Changes to a minibinder against a head-tail adaptor protein

The target was a head-tail adaptor protein from Xanthomonadaceae.

Target sequence: MTYTAQQLRHRVTFQRLMQVVDEETGYRTEEWVRVAEAFARMDPMVGRERLLSEAIRSEEVTKFTTRWLDGITPADRLVHRGQFWNMHSVVDVGGLRREMLIYATKI

Starting sequence of the 71-residue minibinder: QRLDGALVGDPAARRRFRRIVRQADDAGLVAAVRRLKRQLEAEGASEAALRQFFADVGENEVRPMLEEAQQ

Structure prediction before any mutation:
């Protein structure tokens, strides 16, 4: 499957939860830190693909496709147009490390 | 020994998923896949492992199979 720049129209960022110590108070806090960004395609699920998604997940998910990014896991979160998304899975499409497919739900 | 993440690499689990999708019509597909999910849970699969398994095998093995069947 080949994508053009026009089909990858949505800018997304990926954030990772990291511990940060407040130097003034000594309190340990957690902050979401941006670790990457990419352009994504957002395709609908149709036909039997949608049926499979319904069978597997209790929530509606959105499918994002981006270039392959080493190190992104479901522990990270996706940000798109100010909305946060929990990523349930990150799939190496075809095992080729060219694209990754992400199923995510809005927080 | 834990099976975290190993499910994607399990040929038997992959064959079970493909068989169900090949054999079910649209009306029965949801129930058949849910039954497989419950079976894998009973065999010790974590929710995270199941999410990754169905997404990975679904995209890389099952979706191409469904596209061929639509031709």
């Amino acid at each position: 499957m080949t994508y053009t720049a026009q089909q990858l129209r949505h800018r997304v960022t990926f954030q990772r939860l990291m511990q940060v110590v407040d130097e003034e108070t000594g309190y340990r806090t957690e902050e979401w830190v941006r670790v990457a960004e990419a352009f994504a395609r957002m395709d609908p699920m149709v036909g039997r693909e949608r049926l499979l998604s319904e069978a597997i997940r209790s929530e509606e998910v959105t499918k994002f496709t981006t270039r392959w990014l080493d190190g992104i896991t479901p522990a990270d979160r996706l940000v798109h147009r100010g909305q946060f998304w929990n990523m349930h899975s990150v799939v190496d499409v075809g095992g080729l490390r060219r694209e990754m497919l992400i199923y995510a739900t809005k927080i | 020994q834990r099976l975290d993440g190993a499910l994607v690499g399990d040929p038997a689990a992959r064959r079970r998923f493909r068989r169900i999708v090949r054999q079910a019509d649209d009306a029965g597909l949801v129930a058949a896949v849910r039954r497989l999910k419950r079976q894998l849970e009973a065999e010790g699969a974590s929710e995270a492992a199941l999410r990754q398994f169905f997404a990975d095998v679904g995209e890389n093995e099952v979706r191409p199979m469904l596209e061929e069947a639509q031709q």

Every structure and every effect on binding described here was computed, not measured.

The first round made the change F54V in the binder's third helix, and the prediction was weaker binding. Valine still packed against target I56, as phenylalanine had, but binder K37 lost its hydrogen bond to the I56 backbone. The larger ring may have helped hold this part of the interface together. The starting design remained the incumbent.

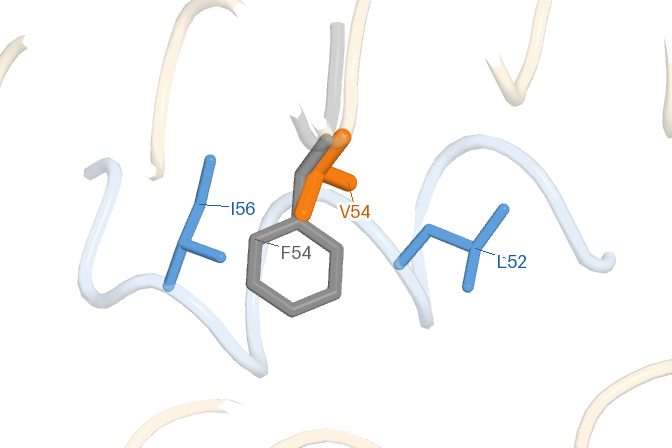
F54V beside target L52 and I56, with the old side chain gray, the new one orange and target residues blue. In every panel, a dashed line is a polar contact in that particular model; the text goes by what most predictions agree on, which may be fewer bonds.

Carrying E59D, the binder was predicted to interact far more weakly than the incumbent. E59, in the third helix, had lain against V91 and L101 on the target's strands, whereas the variant could not be placed reliably. Aspartate preserves the charge but is one carbon shorter, which suggested that charge alone was insufficient. E59 stayed.

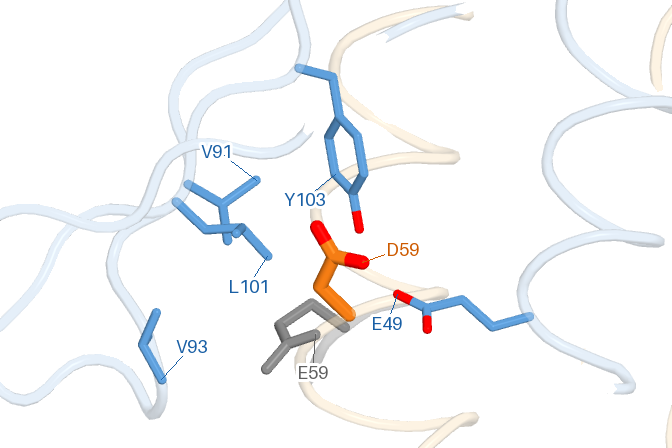
E59D overlaid on the earlier design's pose, with target E49, V91, V93, L101 and Y103.

Once V8L was introduced, the modelled interaction strengthened, and this variant became the incumbent. Neither valine nor leucine at this loop position touched the target consistently, so the contacts did not explain the gain.

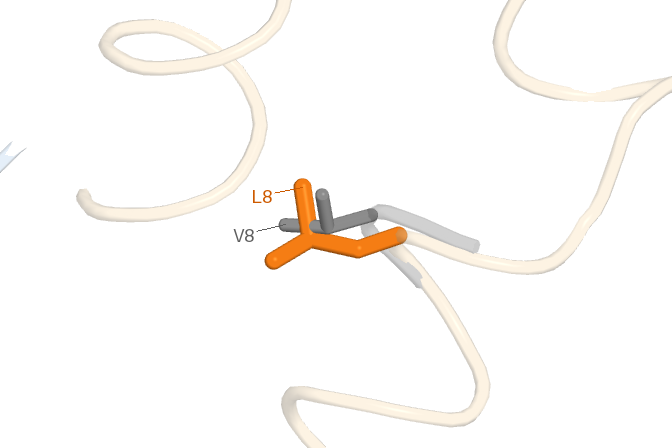
V8L, with no target residue near enough to draw.

E59D, tried again with L8 in place, was expected to weaken binding greatly. The packing of glutamate on target V91 and L101 once more gave way to an uncertain pose, and the change was discarded.

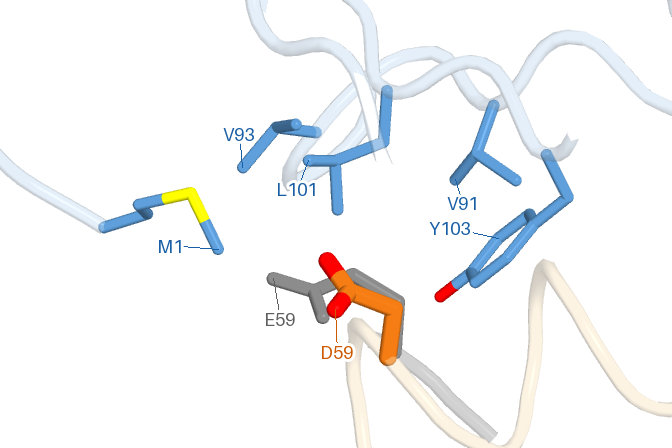
E59D with target M1, V91, V93, L101 and Y103.

Binding was next evaluated for E59R, which hurt it badly in the prediction. Arginine reversed the charge and lengthened the side chain that had rested on target V91 and L101, and no dependable pose emerged. Extra reach was evidently no substitute for glutamate, which was retained.

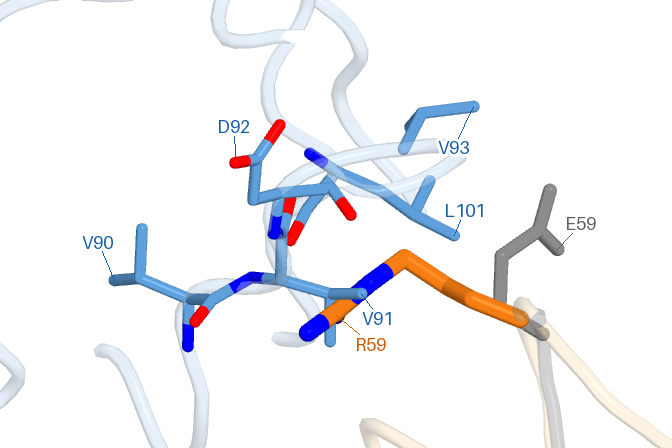
E59R overlaid on the earlier design's pose, with target V90, V91, D92, V93 and L101.

For R51D, in the third helix, the forecast was stronger binding. Arginine had packed against target H88. Aspartate kept that contact and formed a salt bridge with target R57, which also paired with binder E47. Removing a positive charge near R57 and supplying a negative one plausibly made this patch more complementary. The variant became the incumbent.

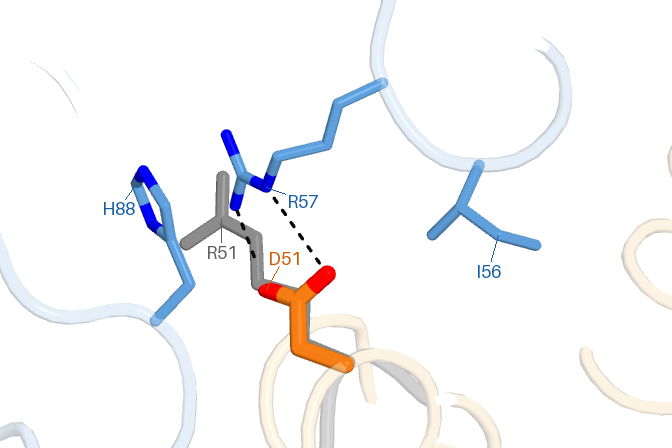
R51D with target I56, R57 and H88.

With A24P and D26E together, the binder formed a weaker computed interaction than the incumbent. A24, in the loop before the second helix, had made a backbone hydrogen bond to target R48, which proline only grazed. E26 still packed on target L51 but lacked the salt bridge from D26 to R48. Although binder Q23 gained a backbone hydrogen bond to R48, binder F17 left target L52, L29 left R48, and R34 lost its bond to the target's E54 backbone. The hold on R48 seemed sensitive to local geometry, though neither change could be blamed alone. Both were dropped.

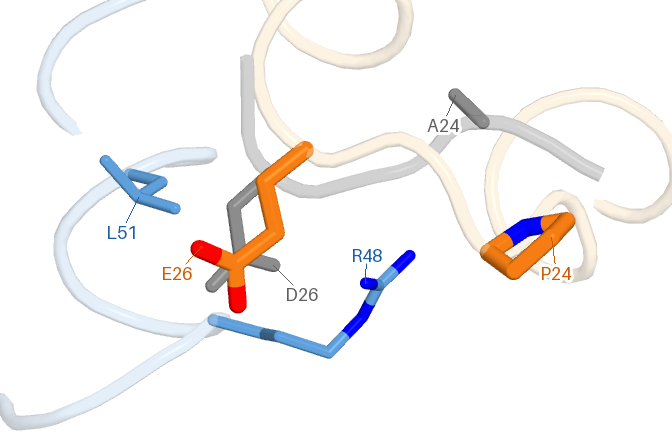
A24P and D26E with target R48 and L51.

When R34S was introduced into the second helix, the predicted interaction weakened. Arginine had hydrogen bonded to the backbone of target E54 and packed on A55. Serine offered only a hydrogen bond to the A55 backbone, apparently a poor exchange for a long side chain that could both bond and pack. R34 was kept.

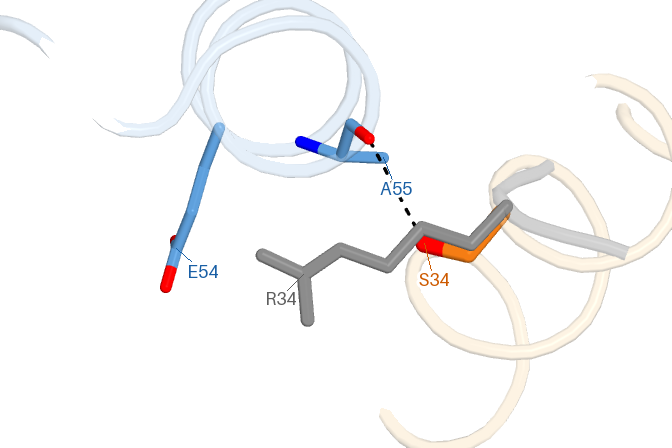
R34S with target E54 and A55.

D51S and L66Y, both in the third helix, were together expected to leave binding about as it was. Serine replaced the salt bridge to target R57 with a hydrogen bond and still touched H88, while tyrosine packed on target R48 as leucine had. A neutral polar partner might therefore satisfy R57, although opposing effects of the two changes could have cancelled. The incumbent stood.

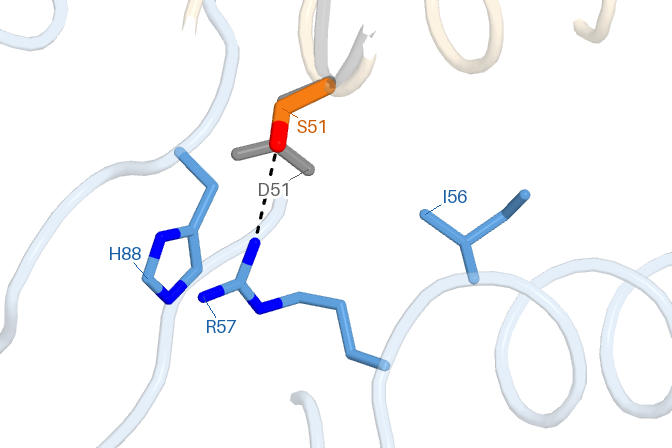
D51S with target I56, R57 and H88.

The next round evaluated Q52R, which sharply reduced predicted binding. From the third helix, glutamine had packed on target S89 and hydrogen bonded to the backbone of V90. Arginine found no lasting contact, and binder D56 also lost its packing on target V91. The shorter, neutral amide probably fitted this strand better, and it was retained.

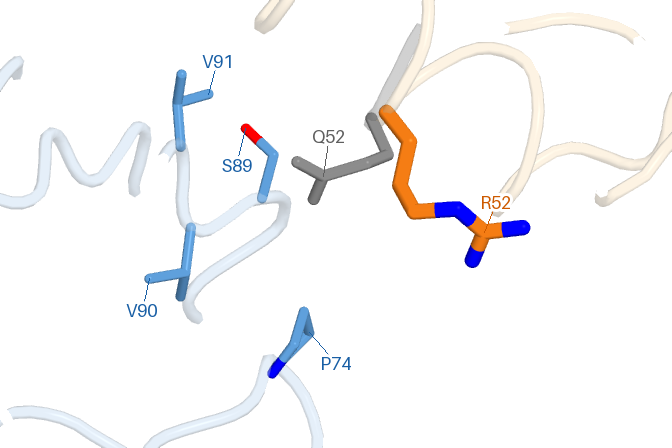
Q52R with target P74, S89, V90 and V91.

The estimate for Q39E was essentially unchanged binding. This second-helix position made no regular contact with the target as either glutamine or glutamate, so the added charge had no obvious partner. The change was not carried forward.

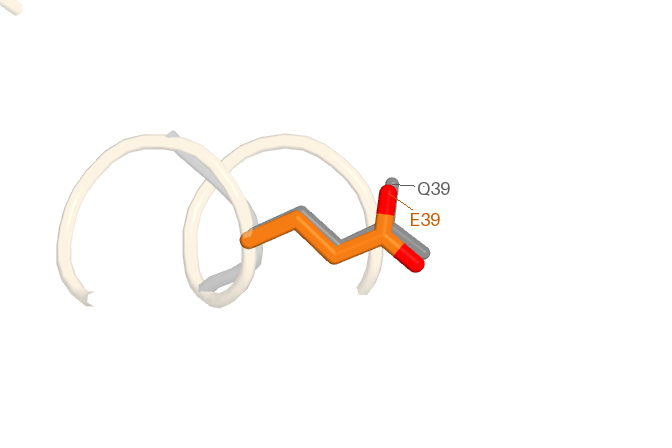
Q39E, with no target residue within drawing range.

Carrying D26Y and E59Y, the binder had a far weaker modelled interaction than the incumbent. D26 had paired with target R48 and packed on L51, while E59 had packed on target V91 and L101. With bulky, neutral rings in place of both acids, the pose became unreliable. Either change might have been responsible, and neither was kept.

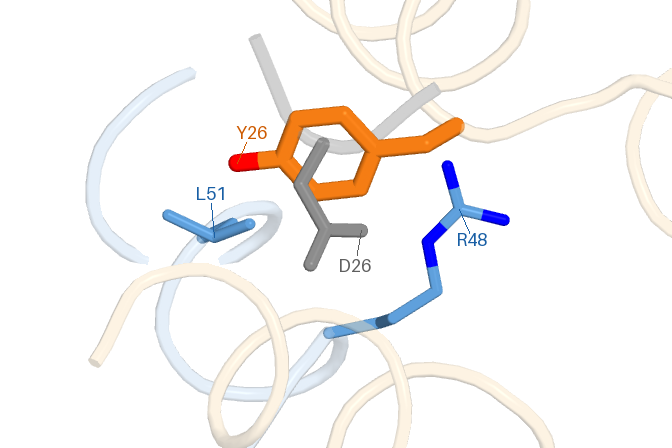
D26Y overlaid on the earlier design's pose, with target R48 and L51.

Once R63G was made in the third helix, the computed interaction weakened greatly. The arginine had only brushed target E49, yet with glycine that contact vanished and binder E59 lay close to the like-charged E49. R63 may have offset the repulsion between these acids, and glycine may also have destabilized the helix. The incumbent was unchanged.

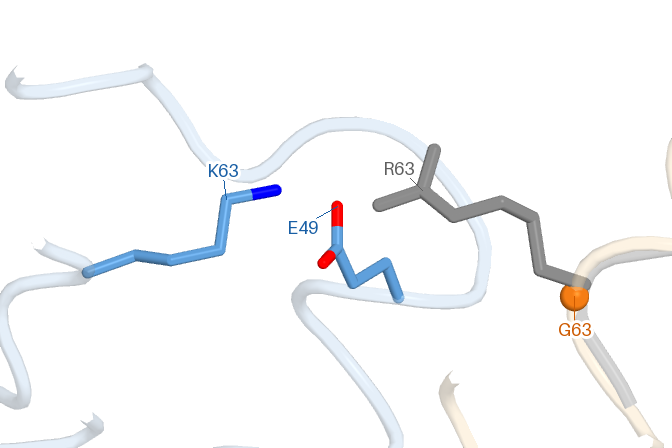
R63G in the binder, with target E49 and K63.

E59M was expected to weaken binding severely. Methionine might seem suited to the hydrophobic target residues V91 and L101, on which glutamate packed, but the variant had no trustworthy pose. A flexible, nonpolar chain apparently could not do the work of glutamate, and it was set aside.

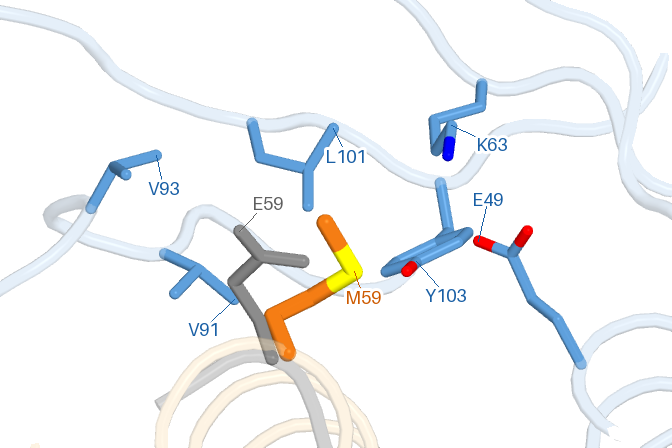
E59M overlaid on the earlier design's pose, with target E49, K63, V91, V93, L101 and Y103.

Binding was then evaluated for E59I, which hurt it in the prediction, though less than the other replacements at this position. Isoleucine kept the packing on target V91 and L101 and extended it to V93 and Y103, so the contacts did not account for the loss. Taken together, the variants suggested that both the length and the charge of glutamate mattered. E59 remained.

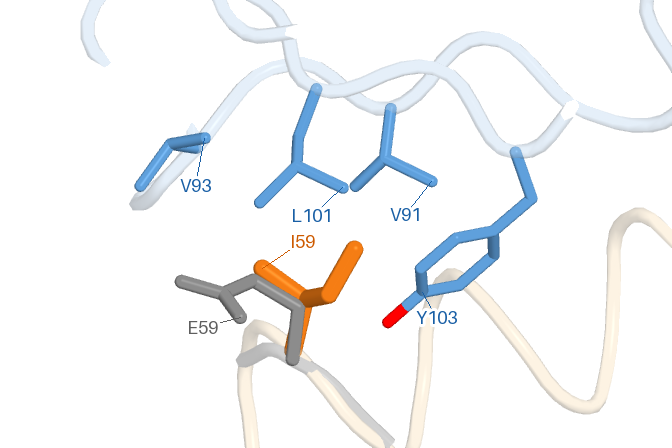
E59I with target V91, V93, L101 and Y103.

For A24T with G58F, the prediction was stronger binding. Threonine preserved the loop's backbone hydrogen bond to target R48. In the third helix, glycine had made no steady contact, whereas phenylalanine packed on target E49 and L52, and binder V33 now reached L52 too. The ring probably filled unused space, and removing glycine may have steadied the helix, but neither change was tested alone. Both entered the incumbent.

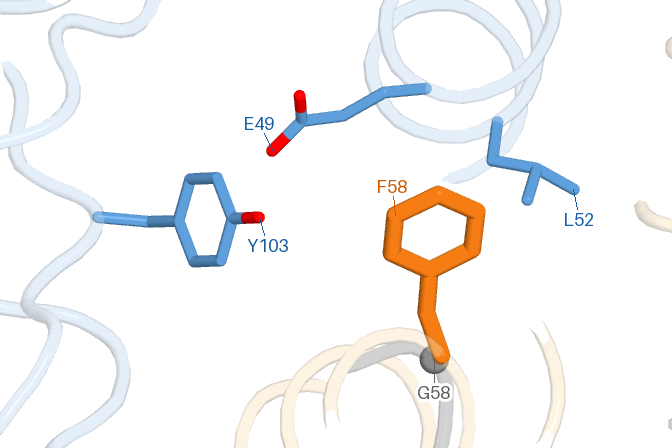
G58F with target E49, L52 and Y103.

With A27P, the binder's predicted interaction was far weaker than the incumbent's. Neither residue contacted the target consistently, so lost contacts at this position could not explain the result. Proline may have distorted the start of the second helix, beside binder D26 and its salt bridge to target R48. The change was rejected.

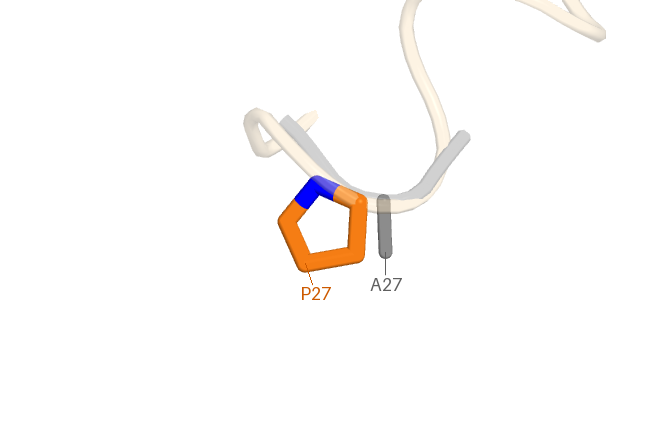
A27P, with no target residue close enough to appear.

The best design overall carried V8L, A24T, R51D and G58F. It was predicted to bind far better than the starting design, with a confidently modelled interface.

Final sequence: QRLDGALLGDPAARRRFRRIVRQTDDAGLVAAVRRLKRQLEAEGASEAALDQFFADVFENEVRPMLEEAQQ

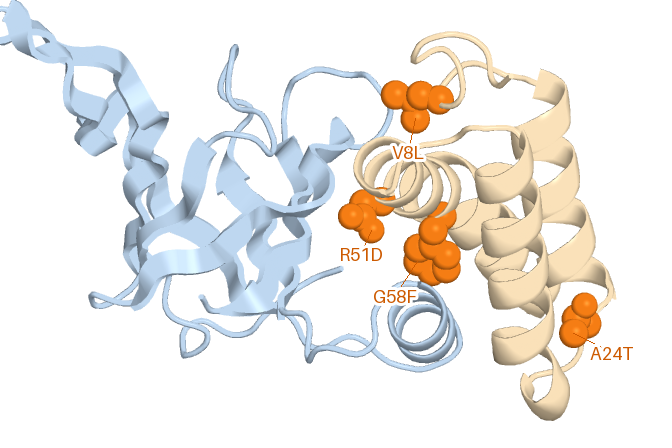
The final complex, with the target pale blue, the binder pale orange and the side chains that differ from the start as orange spheres.

Against the target's helix, the predictions favored hydrophobic side chains covering L51, L52 and A55, supplied by binder F17, L29, V30, V33 and F58, with the large ring of F54 on target I56. Target R48 was held by the backbone of binder V21 and T24, a salt bridge from D26, and packing from L29 and L66. The long, basic binder residues R34 and K37 reached the backbone of target E54 and I56.

Elsewhere, the predictions favored acidic binder residues at 47 and 51 opposite target R57, glutamine at 52 against target S89 and V90, and glutamate specifically at 59, over target V91, V93 and L101. Binder N60 bonded to the backbone of target D92 and G94, and binder R63 finally formed a salt bridge with target E49 despite lying near target K63. The predictions disfavored replacing binder E59, shrinking F54 or R34, and placing arginine at 52, glycine at 63 or proline at 27. They also disfavored the paired changes that cost the binder its D26.